# Substitutions in a nanobody against a repair endonuclease

A lysine on one of its helices set a positive charge beside the hydrophobic strands of the target, a nucleotide excision repair endonuclease from Bacillaceae. All structures and binding outcomes here were computed, and none was measured.

Target sequence: MIKIVIPKTDVFILKQKQLGDISEPKLSSIYGFTDYRKIPRDVAGIYMFFNKNGELLYCGQTVKLRQRIRSHFNGTTVINFNLDEVYKIAVFFVPDALDREIYESYIINKLEAKYNIDKVFFRKVEPLPNSNNHN

Starting nanobody: EVQLVESGGGLVQAGGSLRLSCAASGFTFPISVTTWYRQAPGKEREWVAAIFTGDIINYADSVKGRFTISRDNSKNTVYLQMNSLKPEDTAVYYCNVEVHPNIYTPYEYWGQGTQVTVSS

Folding the sequences together gives this model.
């Protein structure tokens, strides 16, 4: 495997029940992520979901980080694992589309993401009947 | 040693302006994000504004259009310009700094806070 330098994380969001600005709704009442608004609107990049043990659960890329993460936790995307396992969300900003594709594929395989279905080369993956891997 | 010093708080009449400063010293890694928080008596601490590397900026909806965050890298200082102040802006304002040396672990630092009081 070629060696790519993964950028430093720009925003960390840790699972908490109560944060500063209470006017902004939680990502979900179950998951307790109220600090996700630290992620600016309309910024492209890579997002990573980690469990309490620091294992990568899922990695994605998108043109709108804040909206995509909200959509996952509000149930408007197809995701194949229980999101209450997510303890930490980490994102870094990447405006270039090609760079986002390269980083996503590299991170999925280098960190052995547990629940990604597409772009996985370190394990066998069985397709879901209705899987939808949104950007 | 790492230090964050807030200043610029005070008493101001509604409709007035204040400029808060957060001076950072002693950091061995580049600062990844500087955030202003505030806490009114008897209320939860709330997020106000953040400035990231590359001057990406984000505001809470309650202050957008009234507050402006900025940075002077030569002084290692982040500012919060607060205009059109309202009594509900009365709080202790805290500077928060995060250093992100990798993809796994944030390091977080807090200042002591500066009081802002807006009279009607």
């Amino acid at each position: 495997m070629i060696k790519i330098v993964i950028p430093k994380t720009d925003v960390f969001i840790l699972k908490q029940k109560q944060l500063g600005d209470i006017s902004e709704p939680k990502l979900s009442s179950i998951y307790g992520f109220t600090d996700y608004r630290k992620i600016p609107r309309d910024v492209a990049g890579i997002y990573m979901f980690f469990n309490k043990n620091g294992e990568l659960l899922y990695c994605g890329q998108t043109v709108k980080l804040r909206q995509r993460i909200r959509s996952h936790f509000n149930g408007t995307t197809v995701i194949n694992f229980n999101l209450d396992e997510v303890y930490k969300i980490a994102v870094f900003f990447v405006p270039d589309a090609l760079d986002r594709e390269i980083y996503e594929s590299y991170i999925i395989n280098k960190l052995e993401a547990k629940y990604n279905i597409d772009k996985v080369f370190f394990r066998k993956v069985e397709p879901l009947p209705n899987s939808n891997n949104h950007n | 040693e790492v230090q964050l010093v807030e200043s610029g708080g005070g008493l101001v009449q509604a409709g007035g302006s204040l400029r808060l400063s957060c001076a950072a010293s002693g950091f061995t890694f580049p600062i990844s994000v500087t955030t202003w928080y505030r806490q009114a008596p008897g209320k939860e601490r709330e997020w106000v504004a953040a400035i990231f590397t590359g001057d990406i900026i984000n505001y809470a909806d309650s202050v957008k259009g009234r507050f402006t965050i900025s940075r002077d890298n030569s002084k290692n200082t982040v500012y919060l310009q607060m205009n059109s102040l309202k009594p509900e802006d009365t709080a202790v304002y805290y500077c928060n700094v995060e250093v992100h040396p990798n993809i796994y672990t944030p390091y977080e630092y807090w200042g002591q806070g500066t009081q802002v009081t807006v009279s009607s």

Numbering ran sequentially along each chain, without an antibody scheme. The binder's CDR2 lay against target V11, P40 and F93, while its CDR3 reached I6, T9, F12 and F50. Binder E98 formed a salt bridge with the lysine, K38. Each mutant was built on, and compared with, the best design so far, called the reference.

## N102Q and I103Y

In CDR3, N102 grazed target K8, T9 and F12, while I103 packed against I6 and hydrogen-bonded to T9 through its own backbone. Given N102Q and I103Y, the model expected greatly diminished binding. No reliable pose emerged. Tyrosine may have been too bulky for the isoleucine's place, although either substitution could have been responsible.

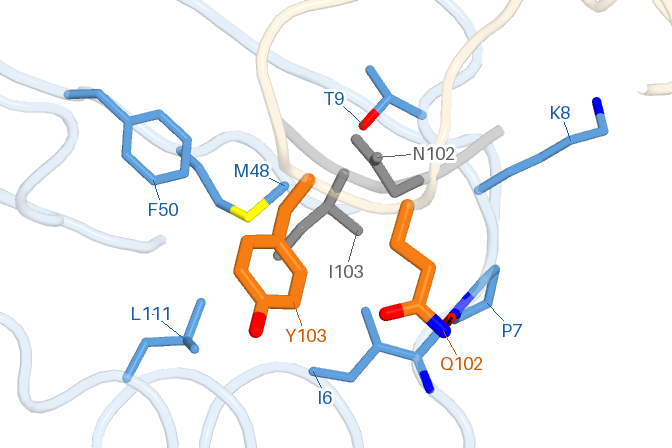
I103Y and N102Q near target I6, T9 and M48, with old side chains gray, new ones orange and target residues blue. Dashes in these pictures mark polar contacts in a single prediction; only those that persist from model to model count as bonds in the text.

## N58M and P106A

CDR2 residue N58 hydrogen-bonded to the backbone of target R37 and K38 and touched P40; P106 in CDR3 rested on F12. With N58M and P106A, the binder likely ranked far below the reference. Its placement was uncertain. Methionine lacked a polar group suited to the target backbone, and alanine offered F12 little surface.

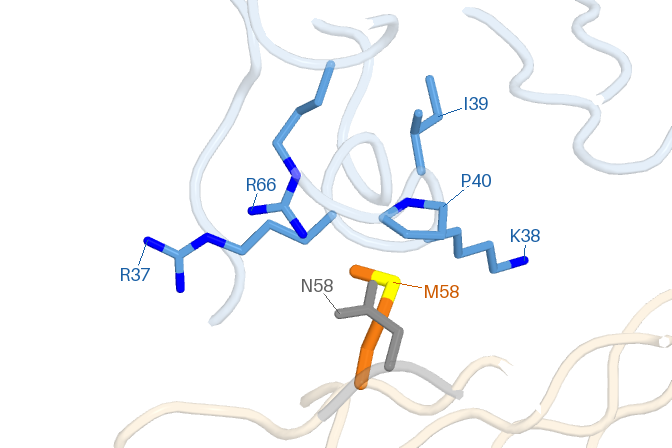
N58M beside target R37, K38 and P40.

## N102R and Y104F

Binder N102 made only glancing contacts, whereas Y104 packed against target F50 and used its backbone to hydrogen-bond to K88. When N102R and Y104F were introduced, the predicted complex was much weaker. The model found no dependable pose. Phenylalanine kept the ring, so suspicion fell on the missing hydroxyl or on arginine's charge near target K8.

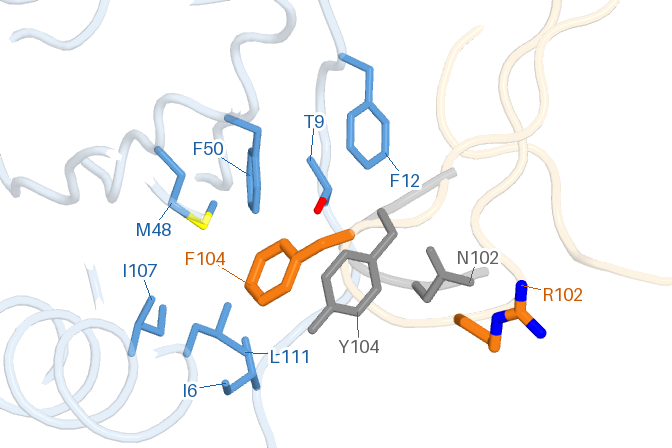
Y104F and N102R near target T9, F12 and F50.

## Y104E and T105V

This mutant replaced the binder's tyrosine against target F50 and the neighboring threonine, which brushed F12. What Y104E and T105V did to predicted binding was weaken it severely. The binder could not be placed with confidence. A carboxylate was probably a poor replacement for a ring on a hydrophobic surface.

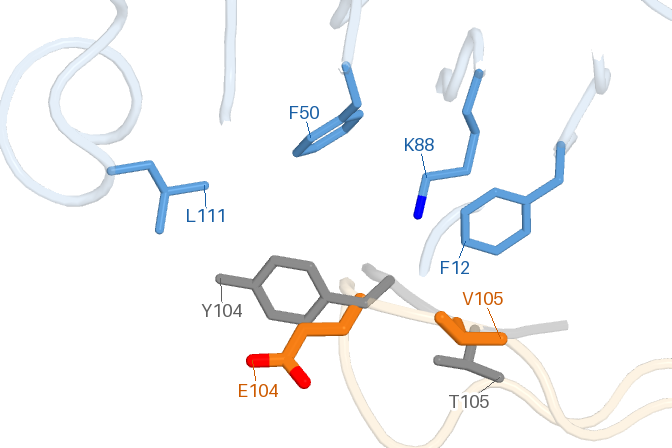
Y104E and T105V near target F12, F50 and K88.

## Y104V and T105E

The same binder positions changed again: Y104, lying on target F50, and T105, at the edge of F12. Against the target, Y104V and T105E made for a far worse binder in the model. No convincing pose remained. Valine was hydrophobic but perhaps too short to reach F50, and glutamate brought charge toward F12.

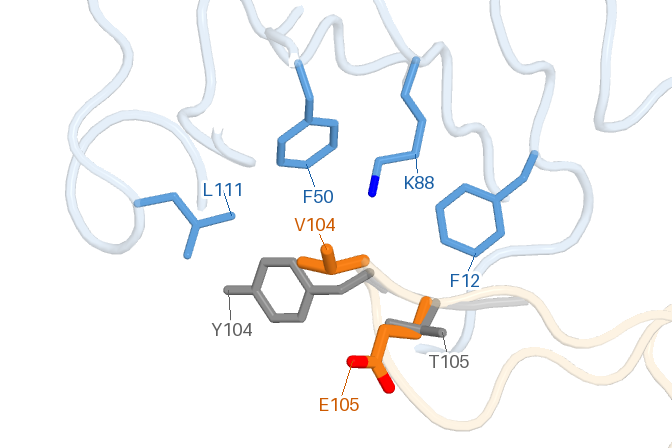
Y104V and T105E near target F12, F50 and K88.

## Y104D and P106L

Binder Y104 and P106 each packed against a target phenylalanine, F50 and F12 respectively. The calculation suggested that Y104D and P106L, placed in the reference, were unfavorable to binding. The pose was again unresolved. Aspartate probably suited F50 poorly, but the contacts did not explain why this decline was milder than the preceding ones.

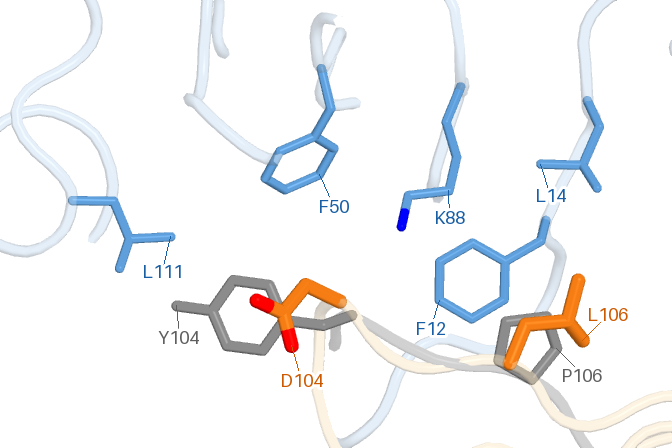
Y104D and P106L near target F12, L14 and F50.

## N58S and P106R

Binder N58 bonded to the backbone of target R37 and K38, and P106 lay on F12. Given N58S and P106R, the model expected greatly improved binding, and this mutant became the reference.

S58 kept the hydrogen bond to the K38 backbone and packed against K38 and P40. R106 still packed on F12, although binder D61 lost its salt bridge to target R41. A small hydroxyl side chain may have let CDR2 sit closer, while arginine's long stem and flat tip could cover an aromatic ring. Neither substitution was tested alone.

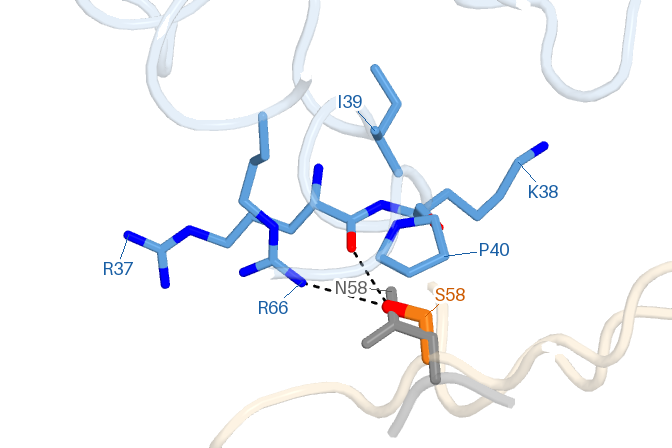
N58S beside target R37, K38 and P40.

## V33E and T105K

V33 in CDR1 had no consistent target contact, and binder T105 only skimmed F12. With V33E and T105K, the binder likely ranked far below the reference. No trustworthy pose was obtained. Both substitutions added charge at the margin of the interface, and this mutant could not separate their effects.

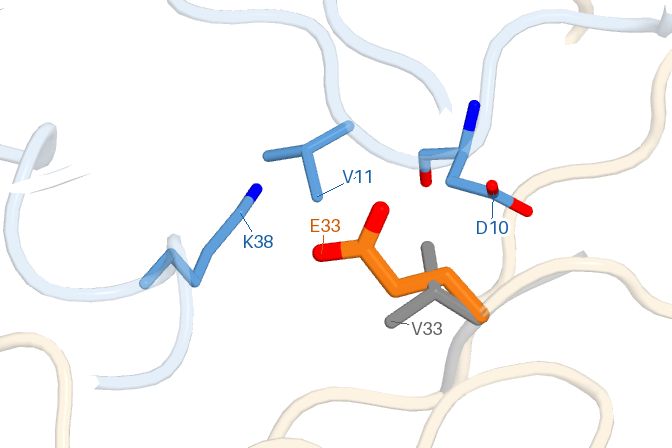
V33E, laid onto the earlier design's pose, near target D10, V11 and K38.

## S32N and T53S

S32 in CDR1 made no lasting contact, while T53 in CDR2 lightly touched target D10. When S32N and T53S were introduced, the predicted complex was weaker. N32 grazed target K8 and T9, and S53 stayed marginal at D10. Binder I103 lost a contact it had made with target M48 in the reference, suggesting a small shift of CDR3.

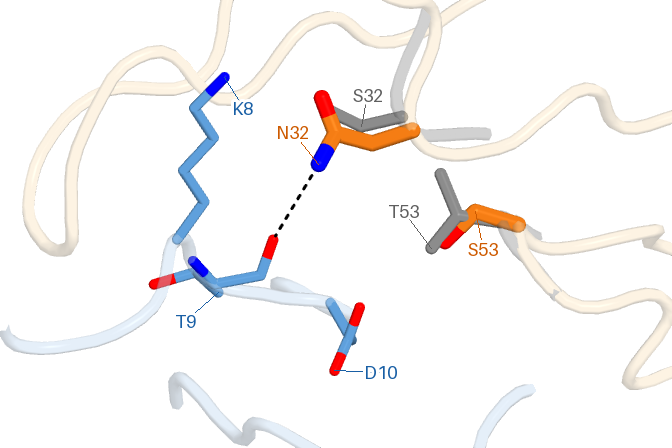
S32N and T53S near target K8, T9 and D10.

## S58P and N102P

Binder S58 hydrogen-bonded to the target K38 backbone, and N102 skirted K8, T9 and F12. What S58P and N102P did to modelled binding was weaken it sharply. The binder had no well-defined placement. Proline could donate no hydrogen bond, and its ring may have distorted either loop.

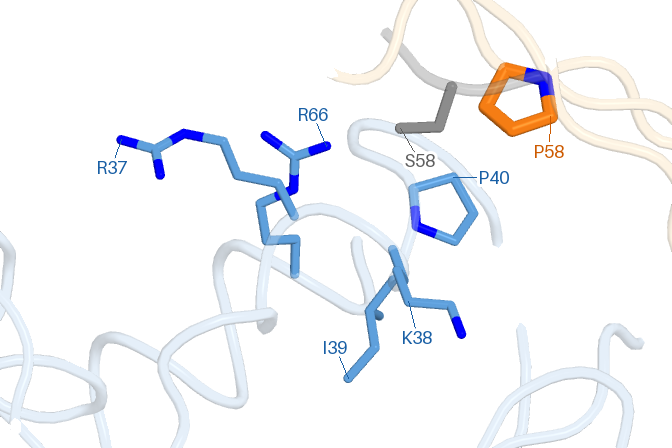
S58P beside target R37, K38 and P40.

## F52I and N102Y

F52 in CDR2 packed among target D10, V11, P40 and F93, while binder N102 remained peripheral. Against the target, F52I and N102Y made for a far worse predicted binder. No pose was credible. Isoleucine probably could not span the patch that the ring had covered, and tyrosine may have crowded target T9.

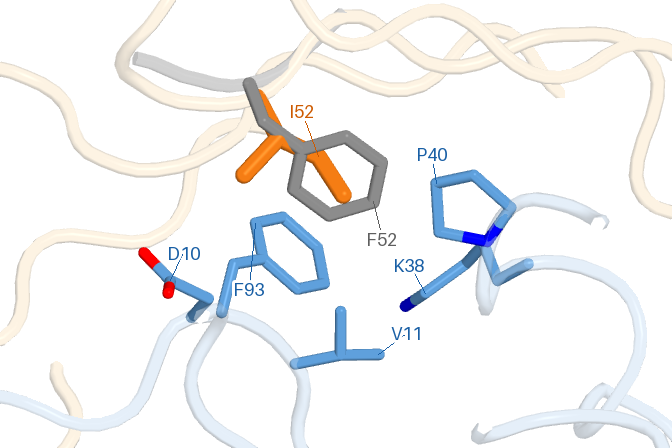
F52I, laid onto the earlier design's pose, near target V11, P40 and F93.

## N102Q and Y104E

In this reference, binder Y104 packed on target L111 as well as F50, and N102 lay loosely by T9. It appeared from the model that N102Q and Y104E were highly unfavorable to binding. The pose stayed uncertain. Both had occurred in earlier low-ranking mutants, and charge against F50 and L111 was the more obvious chemical mismatch.

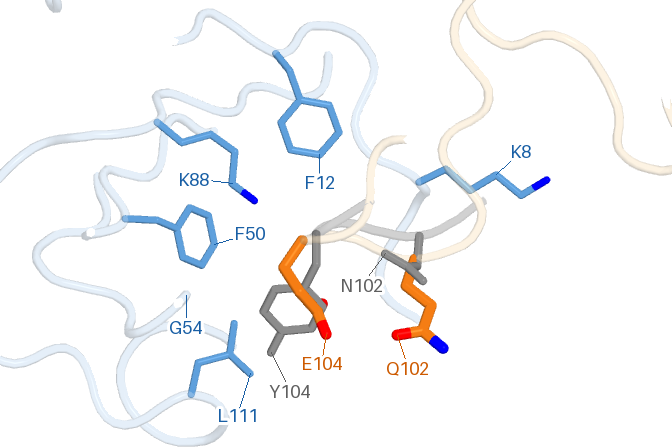
Y104E and N102Q near target K8, F50 and L111.

## V33E and G54R

Neither V33 in CDR1 nor G54 in CDR2 touched the target consistently. Given V33E and G54R, the model expected improved binding, and this mutant became the reference.

E33 formed a salt bridge with target K38, displacing binder E98 from that role. R54 paired with target D10 and hydrogen-bonded to the F93 backbone, and binder T53 gained a hydrogen bond to D10. Matching opposite charges probably helped, though the credit could not be divided. V33E was evidently tolerable here, so its earlier poor showing may have reflected T105K or the absence of R54.

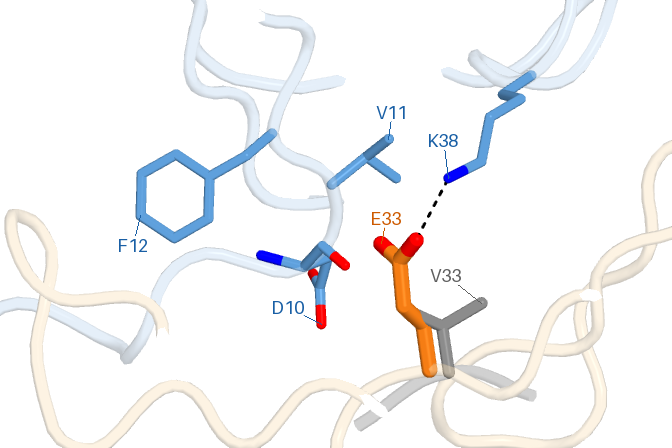
V33E near target D10, V11 and K38.

## I56D and P101I

I56 in CDR2 packed against target P40 and F93, and P101 in CDR3 just reached K8. With I56D and P101I, the binder likely ranked far below the reference. No secure pose was found. Aspartate would have been costly to bury on that hydrophobic patch, and losing proline may have loosened CDR3.

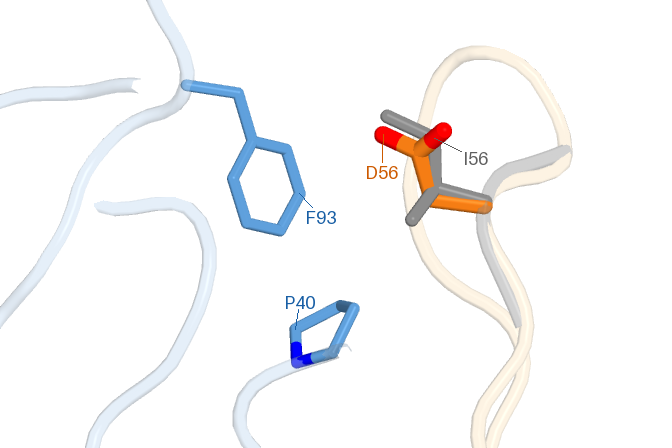
I56D, laid onto the earlier design's pose, near target P40 and F93.

## E33D and P101S

Binder E33 held the salt bridge to target K38, while P101 brushed K8. When E33D and P101S were introduced, the predicted complex was much weaker.

D33 only grazed target T9 and D10, apparently too short to reach K38, which paired with binder E98 again. S101 made no steady contact. Binder S58 gained a hydrogen bond to the target R37 backbone and packing on P40, but I103 lost its backbone bond to T9 and its contact with M48. A more flexible CDR3 may therefore have contributed too.

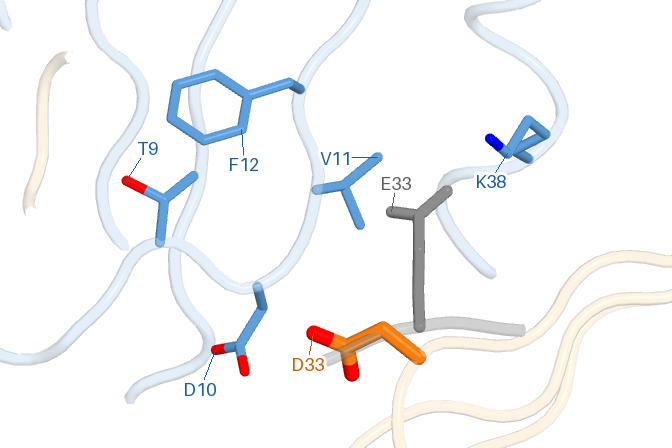
E33D near target T9, D10 and K38.

## T53P and R106F

Binder T53 hydrogen-bonded to target D10, and R106 packed against F12 and L14. What T53P and R106F did to predicted binding was weaken it greatly. The model settled on no reliable pose. Proline removed the hydroxyl and may have bent CDR2, while phenylalanine, though hydrophobic, lacked arginine's flexible reach.

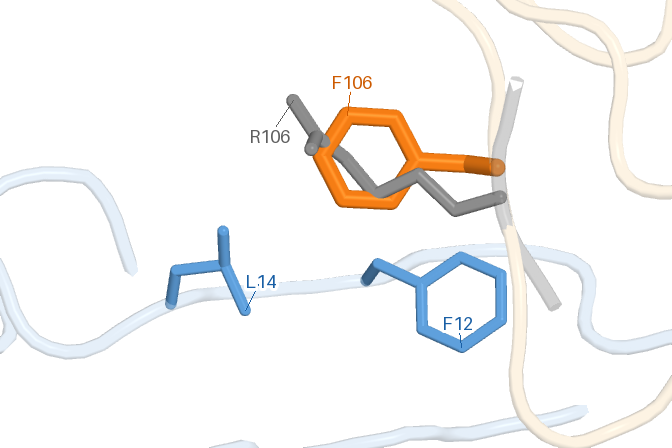
R106F beside target F12 and L14.

## The resulting design

The best design carried V33E, G54R, N58S and P106R. It was predicted to bind far better than the starting nanobody, with a confidently modelled interface.

Final sequence: EVQLVESGGGLVQAGGSLRLSCAASGFTFPISETTWYRQAPGKEREWVAAIFTRDIISYADSVKGRFTISRDNSKNTVYLQMNSLKPEDTAVYYCNVEVHPNIYTRYEYWGQGTQVTVSS

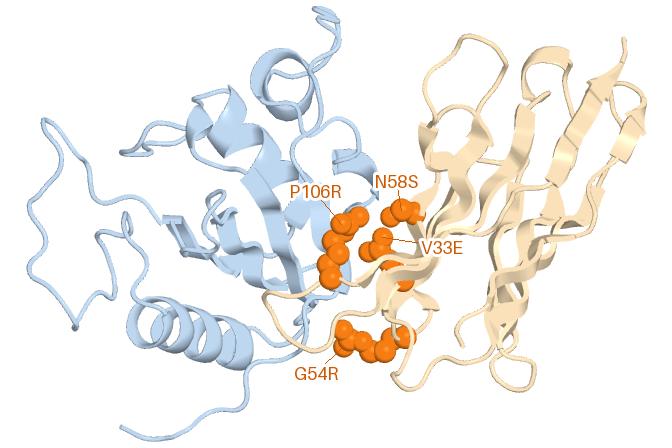
The final complex, with the target pale blue, the binder pale orange and side chains that differed from the start as orange spheres.

## What the target wanted

The predictions favored polar partners around target K38 and D10. K38 took a long acidic side chain from binder E33, a hydrogen bond from T35, packing from W47 and a bond to its backbone from the small, polar S58. D10 was met by the basic R54 and the hydroxyl of T53.

The hydrophobic surfaces suited well-fitted nonpolar packing: binder F52 and I56 on target P40 and F93, I103 on I6 and M48, and the ring of Y104 on F50 and L111. Binder H100 and the long R106 covered target F12, while H100 and the backbone of N102 and I103 bonded to T9.

The predictions disfavored acids at binder positions 56 and 104, a shorter acid at 33, prolines at 53, 58 and 102, and every tested replacement of F52, P101, N102, I103, Y104 or T105. Because substitutions always came in pairs, these preferences remained inferences about individual positions.